User: A lysine on a strand near the target's N-terminus stands out at this site, held by two binder glutamates and a tyrosine. The target is a Streptomyces type II toxin-antitoxin system toxin of the RelE/ParE family, possibly just one domain.

Target sequence: MYKLRYSPPVEAVWDSLPDQARDEFTRAIAAACDDPWKHTKPRGEDPRDVRRILHLQHTVAGLLIMEAATFGRIYVDSLDYLS

Starting nanobody: QVQLAESGGGLVQPGGSLRLSCSASGGLSGIIMLGWYRQAPGKQRELVASINGVDPSKTNYADSVKGRFTISRDNVEKRVYLEMNNLKPEDTAVYYCNAERVFSEYWGQGTQVTVSS

Co-folded model of the target and the binder:
């Protein structure tokens, strides 16, 4: 179980996305918040790399998995619209 | 906007049961996570249970409530439930409903649960 965090530049991209892209990202990120290791790909070659890529039809996002004592966090550090 | 309202709190004896309900005006569309948190006097607010906003079979529980509490949701009625069984004095707290979207988070006002003989 992971809580979602994000930066202001990511919020600006999100605000500009069409509904189809937002809906797709919402479904994928909900799955990643449940189990990010299963639902994202590592940015590097190590399957345990905390730097993840979420590549969808309409967007690509860079994520960072952060463990904490009470709950994990997923930090969205980039979000790009692919059309 | 989503507005959350909790109900079902109250006073119950140890070993008793309660069912909390949270209504979501504005609906549950676009929610990635729904949950129940609690806060006892002098303590930090803590997660009790969560349910995935897209796949309701994906749930998570604090270790202290596993096997005793069950979270569920009803998309038609736009409600989230917490069934609390075998209640203990340490479960005494204000319970809050929480809903998370990608860029927003919503909290209810809370409902008091008191477990005392």
């Amino acid at each position: 179980m992971y809580k979602l965090r994000y930066s202001p530049p990511v919020e600006a991209v999100w605000d500009s996305l069409p509904d189809q892209a937002r809906d797709e990202f919402t479904r994928a990120i909900a799955a990643a918040c449940d189990d990010p290791w299963k639902h994202t790909k590592p940015r590097g070659e190590d399957p345990r790399d905390v730097r993840r890529i979420l590549h969808l039809q309409h967007t690509v996002a860079g994520l960072l998995i952060m463990e904490a004592a009470t709950f994990g966090r997923i930090y969205v550090d980039s979000l790009d619209y692919l059309s | 906007q989503v507005q959350l309202a909790e109900s079902g709190g109250g006073l119950v004896q140890p070993g008793g049961s309660l069912r909390l309900s949270c209504s979501a005006s504005g609906g549950l569309s676009g929610i990635i996570m729904l949950g129940w948190y609690r806060q006892a006097p002098g303590k930090q607010r803590e997660l009790v249970a969560s349910i995935n906003g897209v796949d309701p079979s994906k749930t998570n529980y604090a270790d202290s409530v596993k096997g005793r509490f069950t979270i569920s949701r009803d998309n038609v009625e736009k409600r989230v439930y917490l069934e609390m069984n075998n209640l203990k004095p340490e479960d005494t707290a204000v319970y809050y409903c929480n809903a998370e979207r990608v860029f927003s988070e919503y909290w209810g006002q809370g409902t008091q649960v008191t477990v005392s003989s």

How does the nanobody sit?

Model: Every structure and binding outcome here comes from computation, not measurement. Numbering runs sequentially along each chain, without an antibody scheme.

The lysine is the target's K3, met by the binder's Y37, E100 and E105. CDR3 follows that strand to the target's Y6 and helical W14, while CDR1 and CDR2 lie against the helix carrying A30. Each trial mutates the parent, the best binder so far.

User: Do V to W at position 102 and F to L at position 103, both in CDR3, disrupt association with the target?

Model: Yes, predicted association is severely disrupted, and no reliable pose emerges. The parent's V102 nestles among the target's L4, W14 and F25, with F103 alongside against Y6, V10, E11 and W14. Tryptophan may be too bulky for valine's space, though the mutations aren't tested separately.

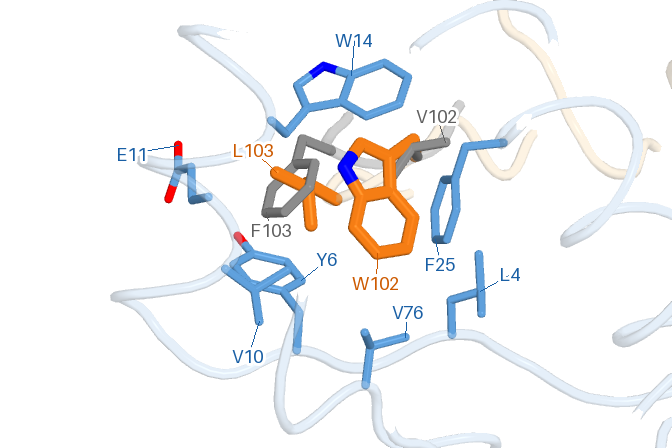
Mutations at 102 and 103 near the target's Y6, W14 and F25, with old side chains gray, new ones orange and target residues blue. In every panel, a dashed line is a polar contact in that particular model; the text counts only contacts that most of the models share.

User: Would N to W at position 52, in CDR2, and E to D at position 100, in CDR3, strengthen the grip?

Model: No, the predicted grip weakens greatly, leaving the pose uncertain. The parent's N52 hydrogen-bonds to the backbone of the target's A30, and E100 forms a salt bridge with K3. Aspartate keeps the charge on a shorter arm, whereas tryptophan could crowd the helix.

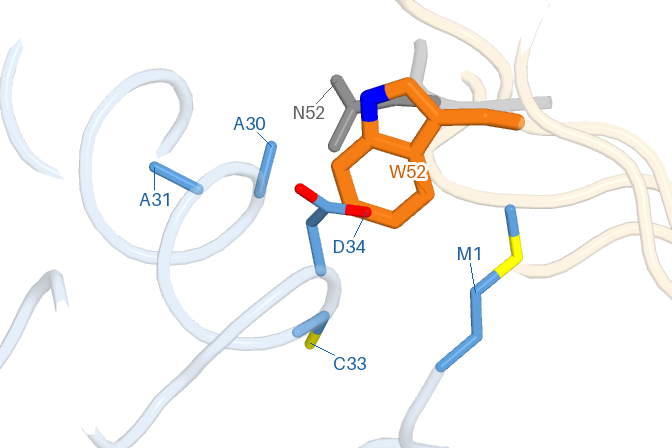
N to W at position 52, near the target's A30 and D34.

User: In which direction do I to V at position 32, in CDR1, and S to Y at position 50, in CDR2, push binding?

Model: Upward, by prediction, and this becomes the parent. V32 keeps isoleucine's contacts with the target's L4, I29 and A30. Serine only grazed the target's M1, but Y50 rests against M1 and K3 and hydrogen-bonds to K3. The binder's framework L47 gains the target's F71, although E100 loses a hydrogen bond to L4's backbone. Better filling at 50 plausibly contributes.

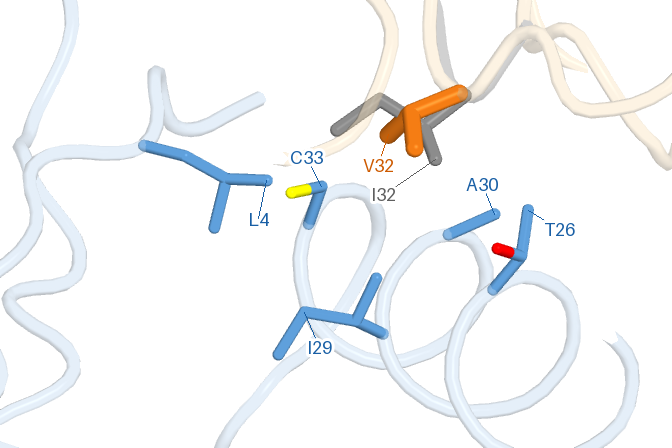
I to V at position 32, near the target's L4, I29 and A30.

User: With V to D at position 32 and E to N at position 105, in CDR3, would binding suffer?

Model: Yes, predicted binding suffers badly, with no dependable pose. Aspartate brings charge to the nonpolar target patch that V32 covers, and asparagine cannot reproduce E105's salt bridge with the target's K3. Either could be costly.

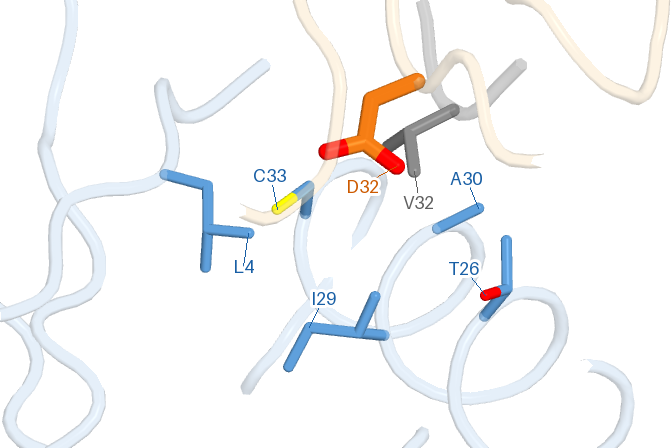
V to D at position 32, near the target's L4, I29 and A30.

User: Do M to G at position 33, in CDR1, and R to L at position 101, in CDR3, disrupt association?

Model: Yes, the modelled association weakens. Glycine gives up methionine's contact with the target's M1, and the binder's Y50 loses its hydrogen bond to K3. L101 gains a backbone hydrogen bond to the target's Y6, which arginine only brushed, and E100 regains L4's backbone. The losses apparently outweigh these gains.

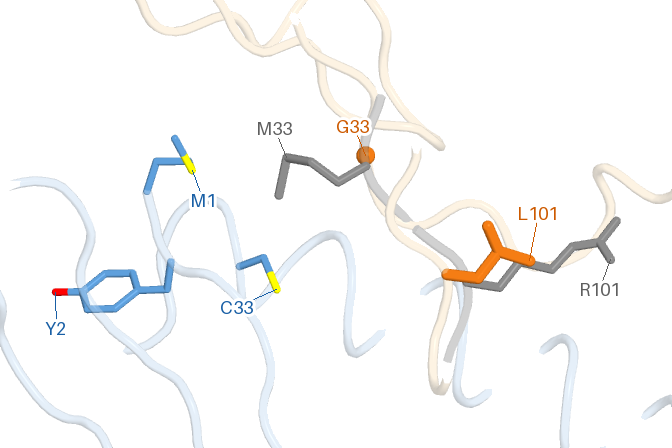
Mutations at 33 and 101, with the target's M1, Y2 and C33.

User: Would V to R at position 54, in CDR2, and V to H at position 102 tighten the grip?

Model: No, it is predicted to be far weaker, and the pose is unresolved. The parent's V54 touches the target's R27 and A30, so arginine might meet a like charge. Histidine puts a larger, polar ring where V102 fits against the target's Y6, W14 and F25.

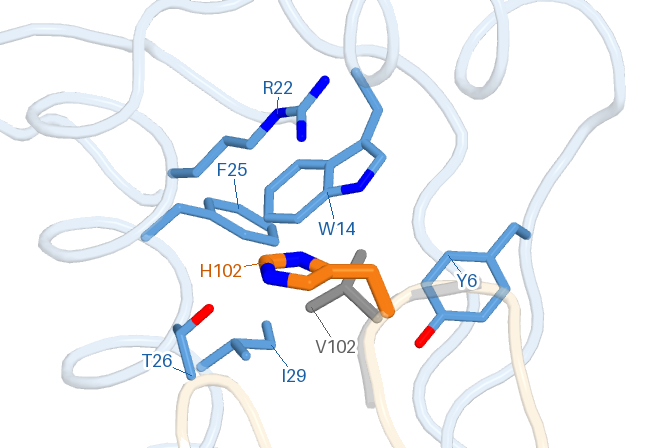
V to H at position 102, overlaid on the parent's pose, near the target's Y6, W14 and F25.

User: Which way do N to R at position 52 and T to D at position 59, both in CDR2, push binding?

Model: Steeply downward in the prediction, with no trustworthy pose. The parent's T59 hardly reaches the target's M1, while N52 lies against A30 and bonds to its backbone. Arginine may be too long for that close fit, although the new aspartate could also matter.

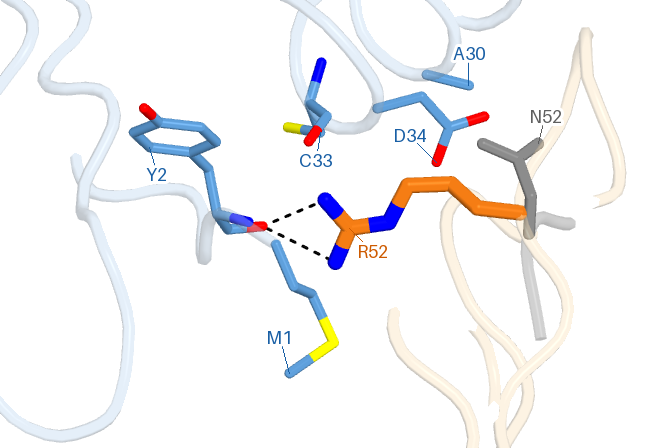
N to R at position 52, near the target's A30, C33 and D34.

User: Would binding suffer from Y to G at position 50 and E to Y at position 100?

Model: Yes, it is expected to suffer. Glycine loses tyrosine's hold on the target's K3 and scarcely meets M1. Y100 leans on the target's K3 and L4 and hydrogen-bonds to Y2's backbone, but the salt bridge is gone. The new contacts seem insufficient compensation.

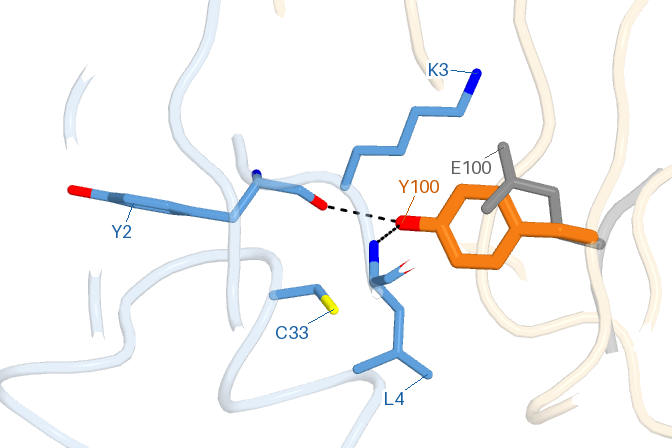
E to Y at position 100, near the target's Y2, K3 and L4.

User: Do Y to S at position 50 and K to V at position 58, in CDR2, disrupt association?

Model: Yes, predicted association falls sharply. Serine again only skims the target's M1 and leaves K3, though the binder's E100 recovers its bond to L4's backbone. V58 still touches the target's D34, but without lysine's complementary charge. Lost bulk and lost charge may both count.

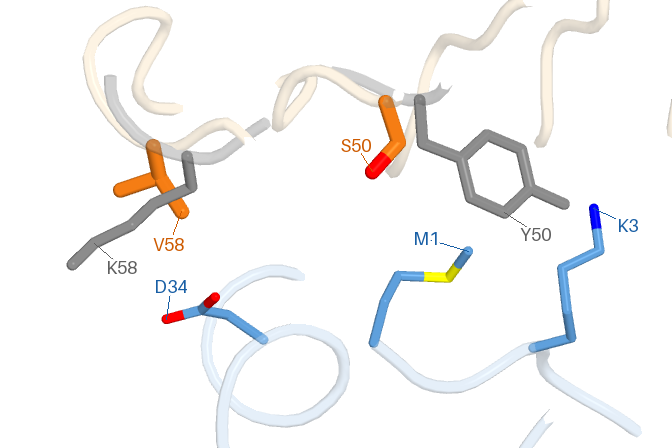
Mutations at 50 and 58, with the target's M1, K3 and D34.

User: Would Y to H at position 50 and R to S at position 101 strengthen the grip?

Model: No, the computed grip is much weaker. H50 keeps the target's M1 but loses K3, and the binder's L47 leaves F71. S101 gives up arginine's faint contact with the target's Y6. These modest changes don't fully explain so large a drop.

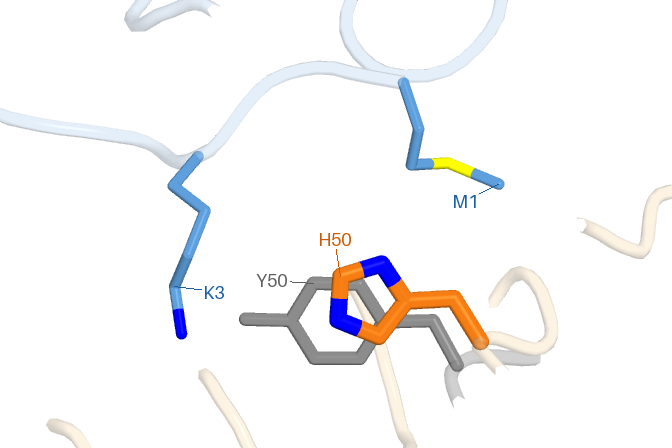
Y to H at position 50, near the target's M1 and K3.

User: In which direction do V to F at position 54 and E to D at position 100 push binding?

Model: Nowhere; predicted binding stays about level, and the parent stands. F54 adds the target's T26 to valine's R27 and A30, and D100 preserves the salt bridge to K3. Aspartate's tolerance here suggests that tryptophan at 52 was the main problem when those two were paired.

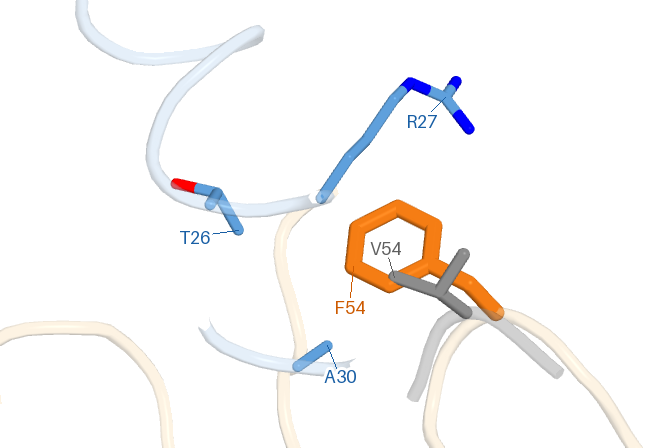
V to F at position 54, near the target's T26, R27 and A30.

User: With Y to Q at position 50 and F to L at position 103, would binding suffer?

Model: No, predicted binding actually improves, making this the parent. Q50 keeps the target's M1 but loses K3, and the binder's N52 now touches M1 too. L103 retains the backbone hydrogen bond to the target's Y6 and contact with Y6, E11 and W14, but not V10. The contacts don't explain the gain. Still, leucine evidently fits, casting suspicion on W102 in the first trial.

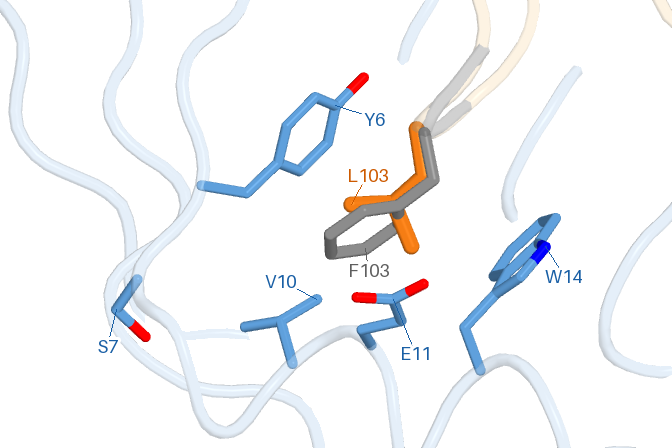
F to L at position 103, near the target's Y6, E11 and W14.

User: Do V to I at position 32 and L to F at position 103 disrupt association?

Model: Yes, the predicted disruption is large. I32 adds contact with the target's L4 and F103 regains V10, while the binder's M33 loses C33 and N52 loses M1. Perhaps the larger side chains shift the seating, but the contacts don't account for the size of the loss.

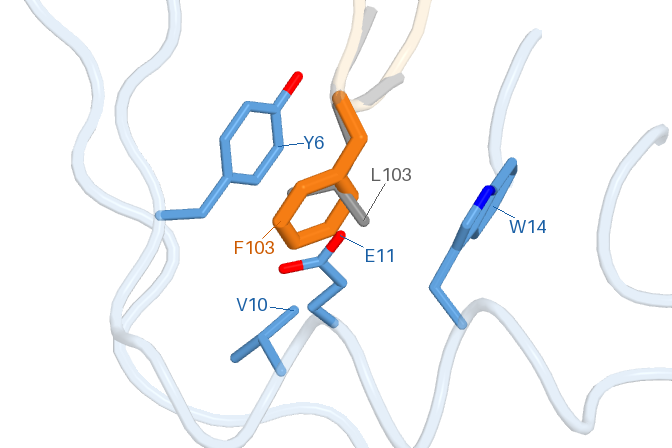
L to F at position 103, near the target's Y6, V10 and W14.

User: Would V to W at position 102 and L to W at position 103 strengthen the grip?

Model: No, the modelled grip weakens drastically, and no convincing pose remains. The parent's valine and leucine both meet the target's Y6 and W14, where adjacent tryptophans probably lack room. Every larger residue tried at 102 has accompanied a steep predicted loss.

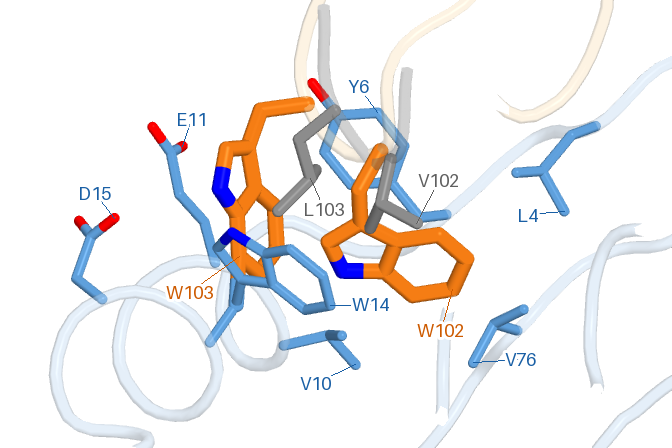
Tryptophans at 102 and 103, near the target's Y6, E11 and W14.

User: Where do I to L at position 31, in CDR1, and N to Y at position 52 push binding?

Model: Far downward, as computed, with the pose in doubt. The parent's I31 has no lasting target contact, whereas N52 touches the target's M1 and A30 and bonds to A30's backbone. That makes tyrosine the likelier cause.

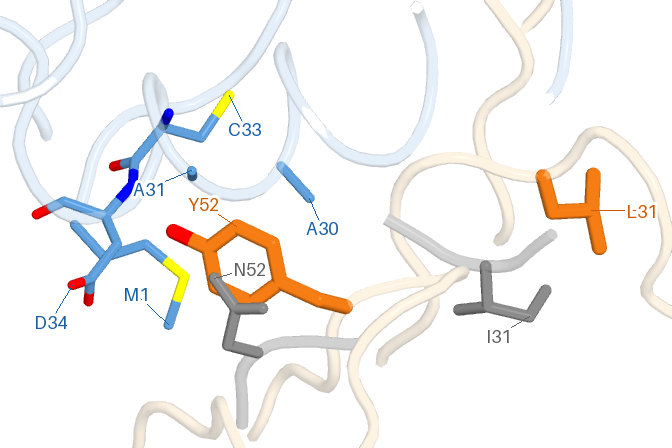
Mutations at 52 and 31, with the target's M1, A30 and D34.

User: Would binding suffer from N to A at position 52 and E to P at position 100?

Model: Yes, heavily by prediction, and the pose cannot be trusted. Alanine can't make asparagine's hydrogen bond to the target's A30. Proline removes the charge facing the target's K3 and may distort CDR3. Crowding can't explain alanine, so losing the A30 bond may be what the variants at 52 share.

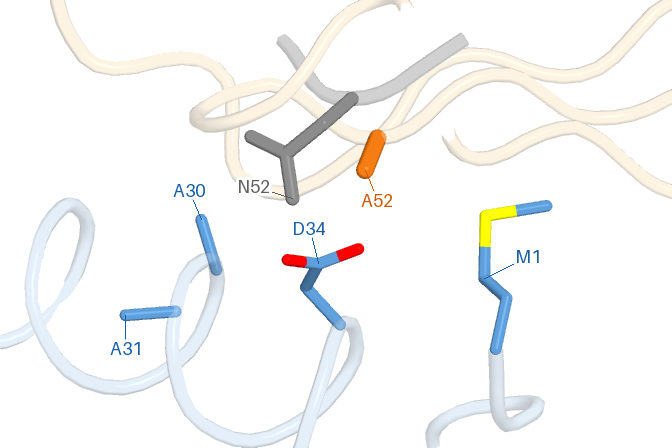
N to A at position 52, near the target's M1 and A30.

User: Do M to S at position 33 and Q to I at position 50 disrupt association?

Model: No, predicted association is promoted, and both mutations are kept. S33 trades methionine's contacts with the target's M1 and C33 for a hydrogen bond to K3. I50 extends glutamine's M1 contact to K3 and F71. The binder's L47 and N98 also engage K3, while Y37's bond to it disappears, and V32 swaps the target's I29 for L4. The pair seems to enclose the lysine better, with nonpolar groups along its stem and polar ones at its tip.

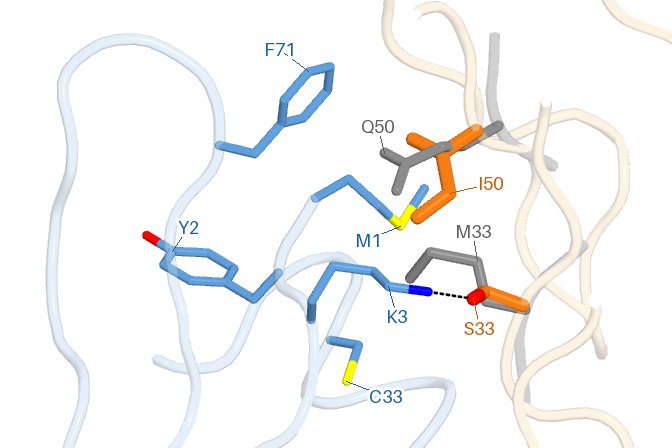
Mutations at 50 and 33, near the target's M1, K3 and F71.

User: Which design comes out best overall?

Model: That one, carrying V32, S33, I50 and L103. Its predicted binding is far better than the starting nanobody's, and its interface is modelled with confidence.

Final sequence: QVQLAESGGGLVQPGGSLRLSCSASGGLSGIVSLGWYRQAPGKQRELVAIINGVDPSKTNYADSVKGRFTISRDNVEKRVYLEMNNLKPEDTAVYYCNAERVLSEYWGQGTQVTVSS

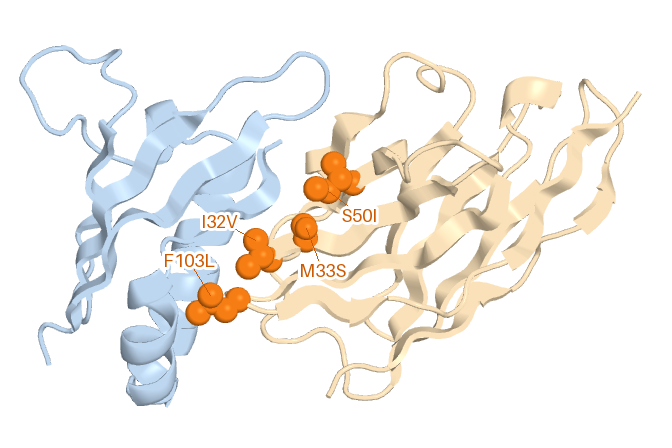
The whole final complex, with the target pale blue, the binder pale orange and side chains that differ from the start as orange spheres.

User: What does this target want from a binder?

Model: The predictions favor surrounding the target's K3, with acidic side chains at binder positions 100 and 105, hydrogen-bonding partners at 33 and 98, and nonpolar L47 and I50 alongside, both also reaching the target's F71.

Around the target's Y6, W14 and F25, they favor compact hydrophobic residues: valine at 102 and leucine at 103, whose backbone bonds to Y6. Along the target's A30 helix, they favor valine at 32, asparagine at 52 for its bond to the backbone, and lysine at 58 beside the target's D34. Position 54 appears to accept valine or phenylalanine.

Since the mutations all came in pairs, these preferences are inferences. The predictions argue against replacing N52, enlarging V102, putting charge at 32, shrinking 50 to glycine or serine, or removing the acids that face the target's K3.